The target, a polymerase beta nucleotidyltransferase domain-containing protein from Bacillota, posed a problem of mixed chemistry. Its site spread across helix, loop and strand, with nonpolar side chains lying among exposed acids and arginines. A binder had to cover the former without stripping water from the latter and giving nothing in return.

Target sequence: MIRASGDFEEIFGVHAAQMLEICRAIKALPDVEKIVLFGSFAKGNAKKQSDIDLAVFFDASDARLLRQYRQLARICVNATLDIQVQPFHTYELATPCGIIEEIEAYGLELCP

The starting design was a 73-residue helical minibinder: MKEKEKWKREFENFIIETEKIIQKLMSKSDNGELQKLYEEFKDALERFYNSDDSDGLIDEIESILDELEEALE

Predicted structure:
């Protein structure tokens, strides 16, 4: 089950303020329903060089998803942090396989 | 320099996810325009991966993606 994240400072340390800014920018995109942290930062075993893994769930038509993902990628590439972002339709949460299984097990929802 | 290498890595991830989106849409559509645009996209990607200096190729790829979005609407 995806759980709400705790303090960003606990998760991201010195990067907390920047991560909040990035997450708010992502939430400002149309049709964003959920931002979920997964990977090593969500497990609590991130190292200093670890990537930040985000899954972004859109409640958008297939046609709009390409446009929304292009905007999401621009936000992430402009960040100084190394963010690995993957887009999903929200309905993919109903079919747990691959990354969705990982997200269901220990994913942390950011900026709910 | 580091910015360009970070951009290239982020761009590769963007490309992988973009291809998944386009392939899903093509499996639901019998649209020859989408097929041709996707083939142009793949051709531009191949040239990008074979080149170290690719600003013009990035512009071309962005233009193809603009056409794909328009064709989907």
């Amino acid at each position: 089950m995806i759980r709400a994240s705790g303090d960003f400072e606990e998760i991201f340390g010195v990067h907390a303020a920047q991560m909040l800014e990035i997450c708010r920018a992502i939430k400002a995109l149309p049709d964003v329903e959920k931002i979920v942290l997964f990977g090593s930062f969500a497990k609590g075993n991130a190292k200093k060089q670890s990537d930040i893994d985000l899954a972004v769930f859109f409640d958008a038509s297939d046609a709009r998803l390409l446009r929304q993902y292009r905007q999401l990628a621009r936000i992430c590439v402009n960040a100084t942090l190394d963010i690995q972002v993957q887009p999903f339709h929200t309905y993919e949460l109903a079919t747990p396989c691959g990354i969705i299984e990982e997200i269901e097990a220990y994913g942390l929802e950011l900026c709910p | 320099m580091k910015e360009k290498e970070k951009w290239k890595r982020e761009f590769e991830n963007f490309i992988i996810e973009t291809e998944k989106i386009i392939q899903k849409l093509m499996s639901k559509s019998d649209n020859g325009e989408l097929q041709k645009l996707y083939e142009e996209f793949k051709d531009a990607l191949e040239r990008f991966y074979n080149s170290d200096d690719s600003d013009g190729l990035i512009d071309e790829i962005e233009s193809i993606l603009d056409e794909l979005e328009e064709a989907l609407e």

Its first helix ran from the target's D82 past Y69 and L66 to D62, while its third helix faced the target's R67, R70 and R74. All structures and changes in binding described here were computed, and none was checked by experiment. Each step mutated the best design so far, and only mutations predicted to improve binding were carried forward.

## Step 1: K24E/L65F

The binder's K24, in helix 1, grazed the target's D62, Y91 and E92, and its L65, in helix 3, rested against the target's R70. The binder bearing K24E/L65F was predicted to hold the target far less well than the starting design. No reliable binding arrangement emerged. A new acid near two target acids or an oversized ring could each have been responsible.

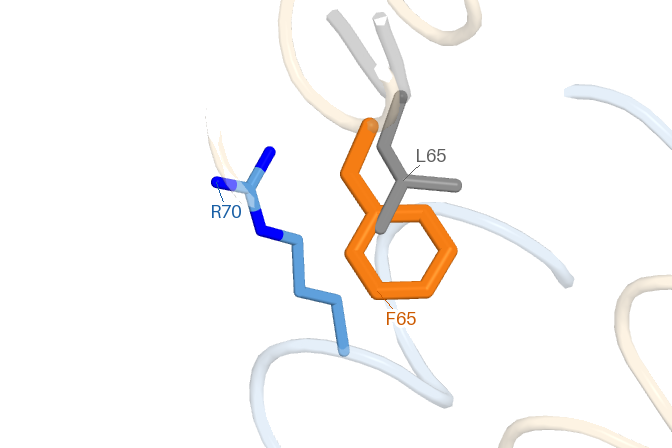
L65F beside the target's R70, with the old side chain in gray, the new one in orange and the target residue in blue. In every panel, a dashed line is a polar contact in that particular model; some don't hold up in repeat predictions, and the text doesn't count them.

## Step 2: F14N/I22L

In the binder's first helix, F14 lay against the target's Y69, R70 and A73, whereas I22 had no lasting contact. F14N/I22L was classed as enhancing predicted affinity and was retained. N14 hydrogen-bonded to the target's Y69, and L22 reached the target's L66. Either the polar pairing or the added hydrophobic contact may have helped.

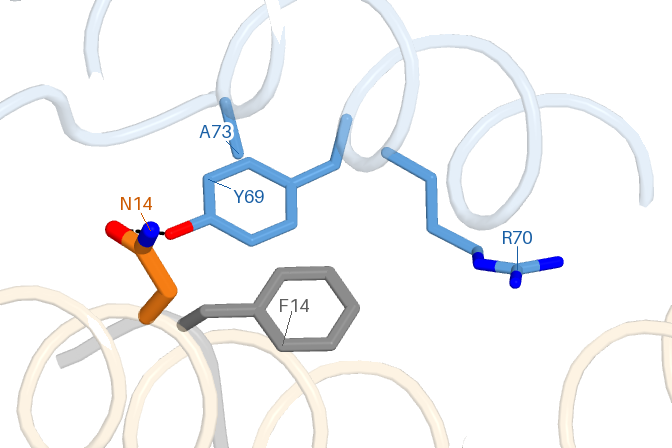
F14N with the target's Y69, R70 and A73.

## Step 3: E17I

The binder's E17, midway along helix 1, leaned on the target's Y69 and Q86. With E17I in place, the best design so far was outperformed in predicted binding, so the mutation was kept. Isoleucine touched the same two residues, probably covering the tyrosine ring without the cost of partly burying a charge.

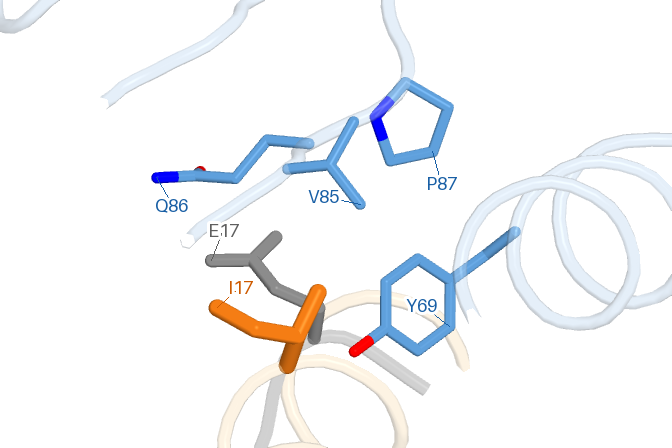
E17I with the target's Y69, V85, Q86 and P87.

## Step 4: L68T/L72Q

Two leucines in the binder's third helix met the target's L66, L68 marginally and L72 more fully. The L68T/L72Q variant appeared in the model to bind less strongly than the best design so far. T68 contacted the target's L66, and Q72 hydrogen-bonded to the backbone of its A63, while binder L25 left target D62. Polar side chains may have made poorer cover for this nonpolar patch.

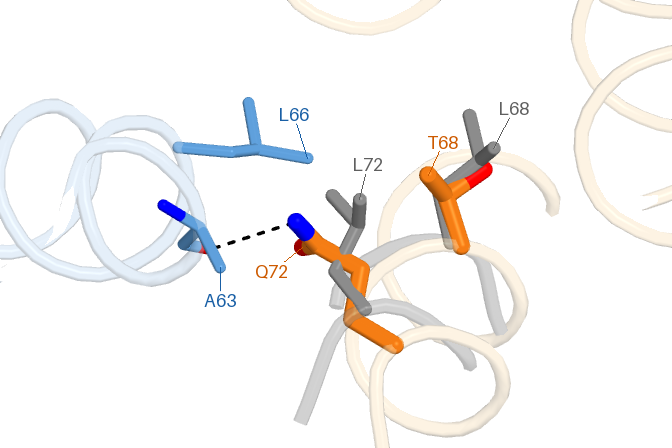
L68T/L72Q with the target's A63 and L66.

## Step 5: N13R

The binder's N13, in helix 1, only brushed the target's Y69 and Q84. The binder bearing N13R was expected to bind about as well as the best design so far. The arginine lay against the target's Q84 and formed a salt bridge with its D51, an exposed pairing that perhaps only repaid the cost of ordering a long side chain.

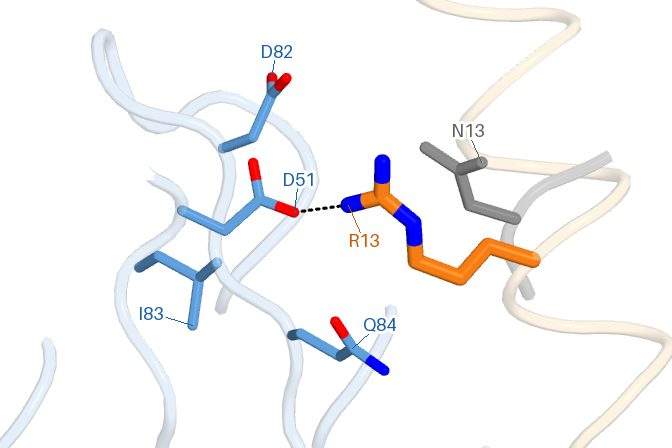
N13R with the target's D51, D82, I83 and Q84.

## Step 6: D66S

In helix 3, the binder's D66 formed a salt bridge with the target's R70. D66S was computed to be neutral for affinity. Serine kept a hydrogen bond to that arginine, and the binder's E62 and E69 presumably supplied enough negative charge around it.

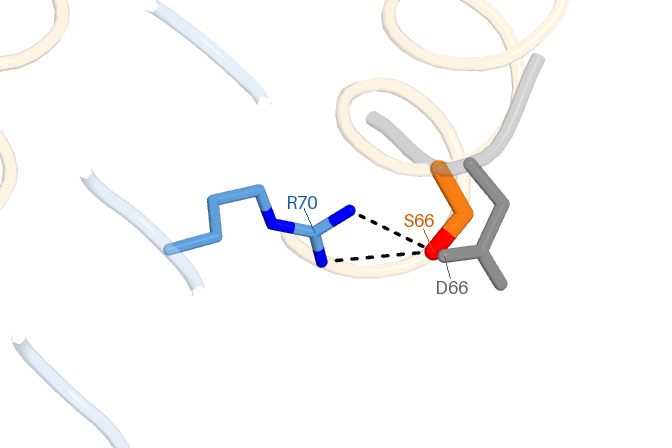
D66S beside the target's R70.

## Step 7: E73D

The binder's terminal residue, E73, was paired with the target's R67. Introducing E73D gave a design that matched the best so far in predicted binding. The shorter acid preserved the salt bridge, suggesting that this end of the chain could accommodate either length.

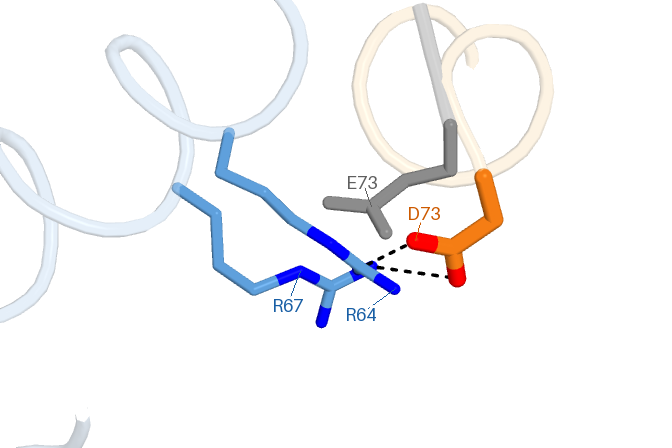
E73D with the target's R64 and R67.

## Step 8: L25I

Late in helix 1, the binder's L25 sat against the target's D62. The L25I variant seemed, by calculation, to bind more strongly than the best design so far and replaced it. I25 touched both D62 and A63 of the target, binder L22 regained target L66, and binder I17 shifted from target Q86 to P87. The branched side chain may have seated the helix more snugly.

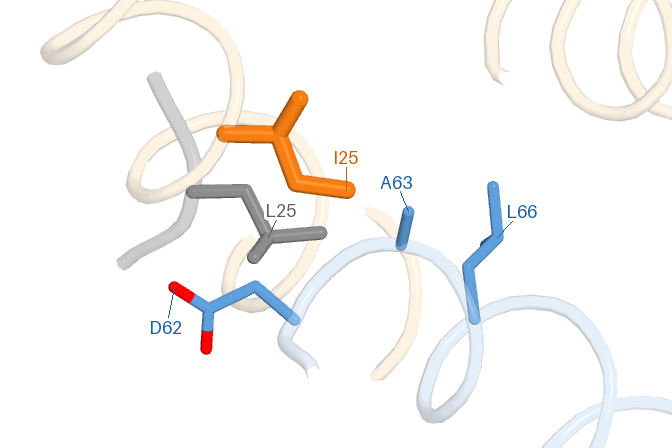
L25I with the target's D62, A63 and L66.

## Step 9: N13R/A44V

The binder's N13 now only skimmed the target's Q84, and its A44, in helix 2, made no persistent target contact. The binder bearing N13R/A44V was predicted to hold on about as firmly as the best design so far. V44 stayed clear of the target. R13 lay against the target's Q84 and paired with its D82, but again a new salt bridge brought no evident gain.

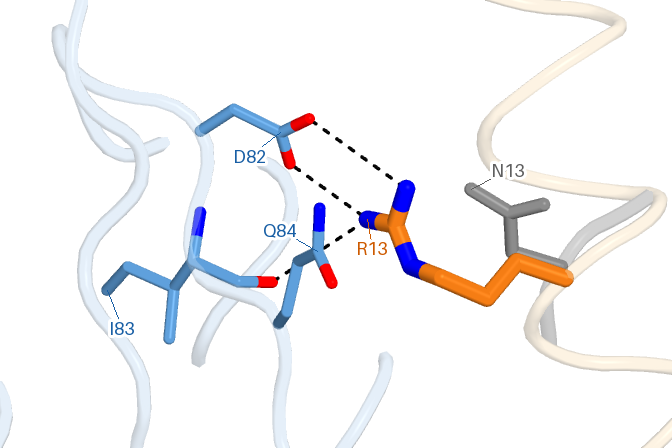
N13R with the target's D82, I83 and Q84.

## Step 10: L65N/D66N

The binder's L65 and D66 both engaged the target's R70, one through nonpolar contact and the other through charge. L65N/D66N was classed as sharply reducing predicted affinity. N66 still hydrogen-bonded to the arginine, but N65 scarcely reached it, and contacts along helix 1 were also lost. Since serine had been tolerated at position 66, suspicion fell mainly on the missing leucine.

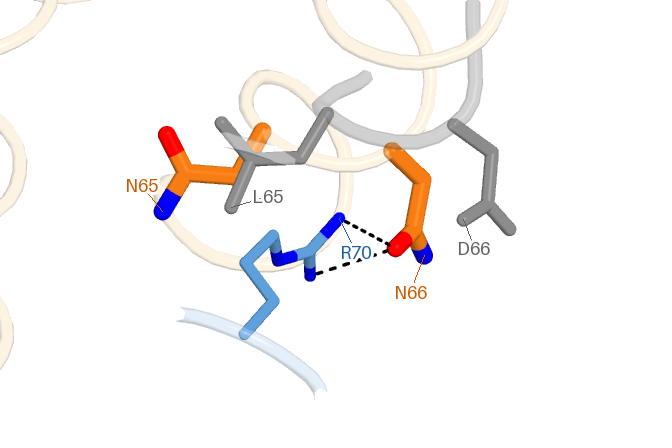
L65N/D66N beside the target's R70.

## Step 11: E10R/N13R

Early in helix 1, the binder's E10 lay close to the like charge of the target's D82, and its N13 made little contact with the target's Q84. With E10R/N13R, the best design so far was surpassed in computed binding, and both mutations were adopted.

Both arginines formed salt bridges with the target's D82. R10 also lay against the target's V77 and hydrogen-bonded to the backbone of V77 and A79, while R13 bonded to the backbone of the target's I83. Because N13R had previously been neutral, turning repulsion into attraction at position 10 was the likely cause, alone or in concert with R13.

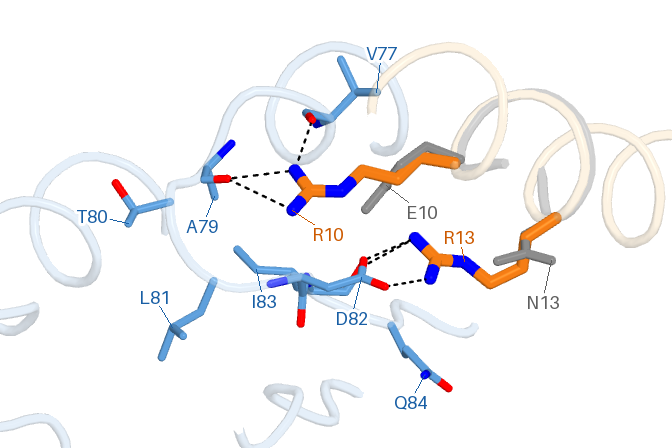
E10R/N13R with the target's V77, A79, D82, I83 and Q84.

## Step 12: I21V

The binder's I21, in helix 1, spanned the target's L66 and Y69. The I21V variant appeared to bind more weakly in the model than the best design so far. Valine touched the target's L65, L66 and P87 but no longer Y69, and several contacts further along the helix changed. The smaller side chain probably filled this hydrophobic space less well.

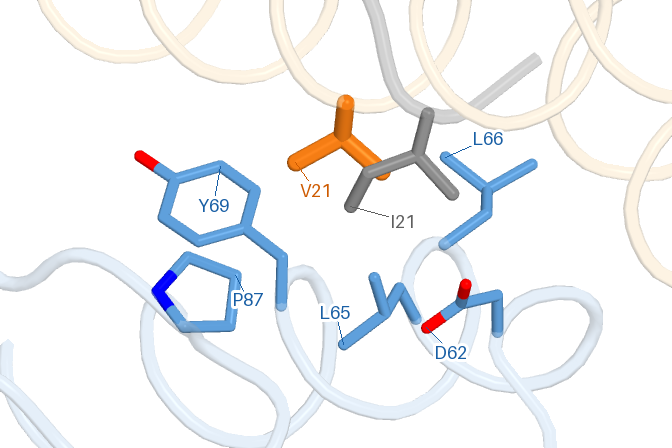
I21V with the target's L65, L66, Y69 and P87.

## Step 13: I25N/E73Y

The binder's I25 rested on the target's D62, and its E73 formed a salt bridge with the target's R67. The binder bearing I25N/E73Y was predicted to bind much worse than the best design so far. N25 hydrogen-bonded to the backbone of the target's D62, and Y73 lay against its R64 and R67. These contacts apparently did not replace the lost nonpolar fit and charge pair, though the two effects could not be separated.

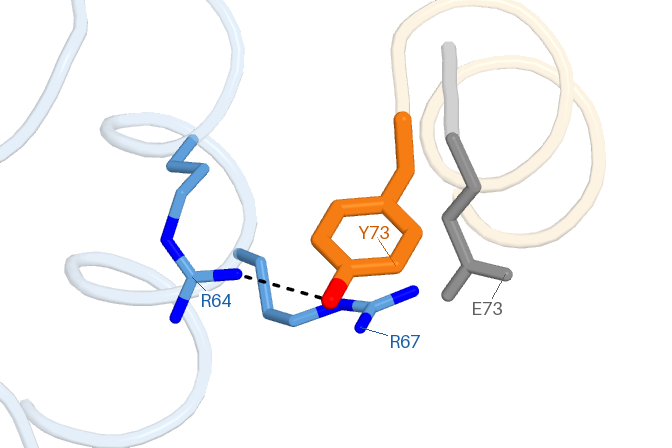
E73Y with the target's R64 and R67.

## Step 14: F11Y/T18A

In helix 1, the binder's F11 had no stable target contact, and its T18 lightly touched the target's L66 and Y69. F11Y/T18A registered as neutral for predicted affinity. Y11 just reached the target's V77, and A18 settled against its Y69, changes that were presumably minor or offset each other.

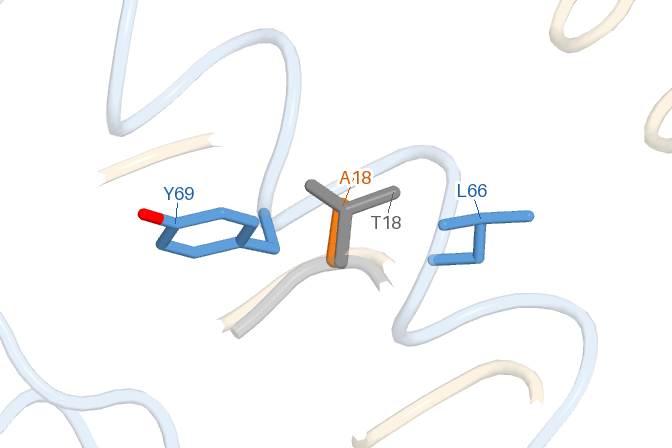
T18A with the target's L66 and Y69.

## Step 15: L22Y/K28H

The binder's L22 contacted the target's L66, and its K28, at the end of helix 1, paired with the target's D62. Introducing L22Y/K28H left the best design so far well ahead in predicted binding. Neither new residue kept a consistent target contact. Tyrosine may have been too bulky, and a mostly uncharged histidine was a poor substitute for lysine beside an acid.

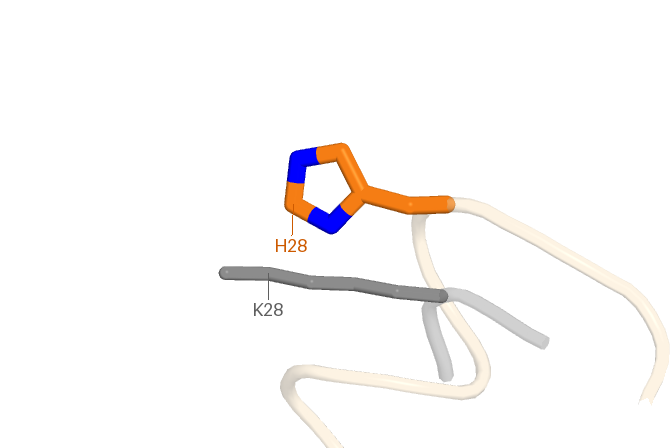
K28H, with the old binder laid onto the new pose and no target residue near enough to be drawn.

## Step 16: E62K/D66M

In helix 3, the binder's E62 formed salt bridges with the target's R70 and R74, and its D66 with R70. The E62K/D66M variant seemed, by calculation, to bind far more weakly than the best design so far. K62 disengaged from the target, and M66 only grazed its R70. Removing two acids and adding a positive charge probably made this face unsuited to the arginines opposite.

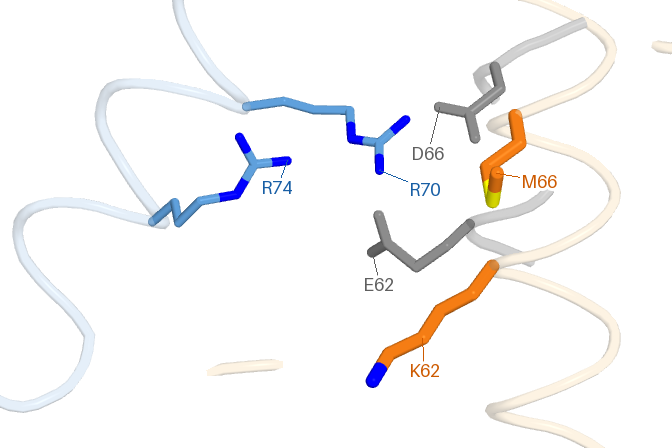
E62K/D66M with the target's R70 and R74.

## Step 17: I61L

The binder's I61, in helix 3, made no sustained contact with the target. The binder bearing I61L was expected to bind about as well as the best design so far. Leucine likewise stayed out of the interface, consistent with a conservative exchange within the binder.

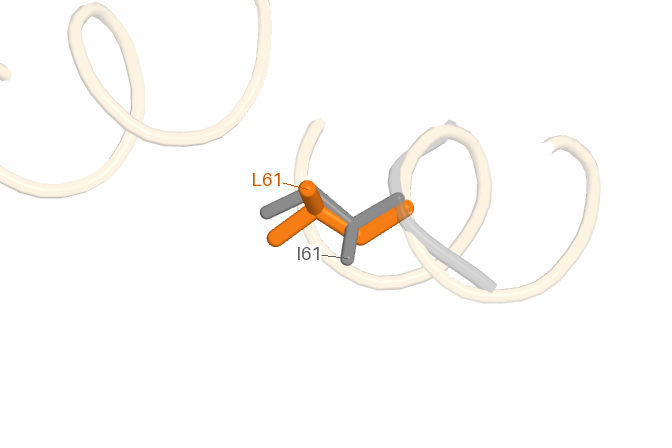
I61L, with no target residue near enough to be drawn.

## Step 18: L65A/D66S

The binder's L65 still lay against the target's R70, and its D66 still paired with that arginine. L65A/D66S was classed as lowering predicted affinity. S66 hydrogen-bonded to the target's R70, but A65 hardly touched it, and binder E62 lost its salt bridge to target R74. D66S alone had been neutral in an earlier design, which implicated the loss of leucine's support for the arginine.

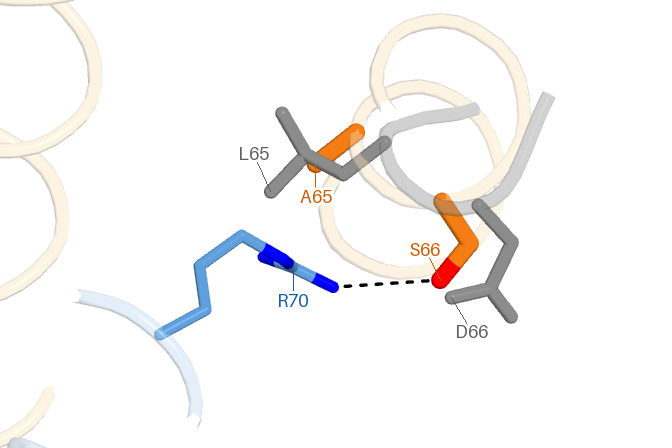
L65A/D66S beside the target's R70.

## The resulting design

The best design overall, reached at step 11, carried E10R/N13R/F14N/E17I/I22L/L25I. It was predicted to bind far better than the starting design, with a confidently modelled interface.

Final sequence: MKEKEKWKRRFERNIIITEKILQKIMSKSDNGELQKLYEEFKDALERFYNSDDSDGLIDEIESILDELEEALE

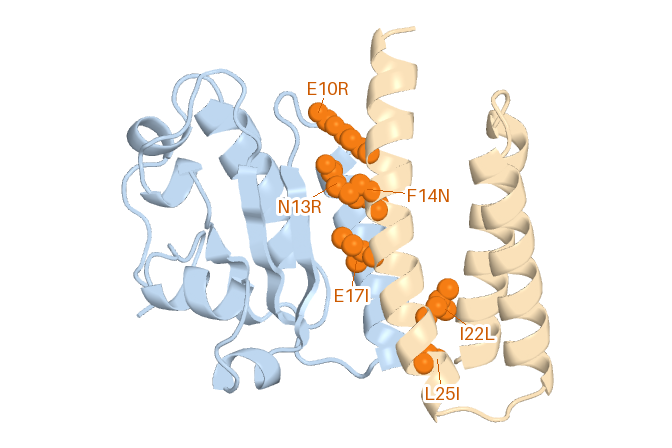
The final complex, with the target in pale blue, the binder in pale orange and the side chains that differ from the start as orange spheres.

The predictions favored a nonpolar center bordered by complementary charges. On helix 1, binder I17, I21 and L22 covered the target's L66, Y69 and P87, with N14 hydrogen-bonding to Y69 and I25 fitting against target D62. Positive side chains suited both ends, with binder R10 and R13 at the target's D82 and nearby backbone, and binder K24 and K28 at its D62. On helix 3, binder E62, E69 and E73 met the target's R67, R70 and R74, while binder L65 supported R70 and binder L72 touched target A63. Binder position 66 tolerated serine, and position 73 aspartate.

The predictions disfavored shortening binder I21, and every variant that replaced binder L65 fared worse, although always with a second mutation present. Paired changes also argued against polar replacements for the binder's nonpolar contacts, a bulky ring at position 22, and charges that matched those of the target opposite. An added salt bridge or hydrogen bond was not in itself enough to improve predicted binding.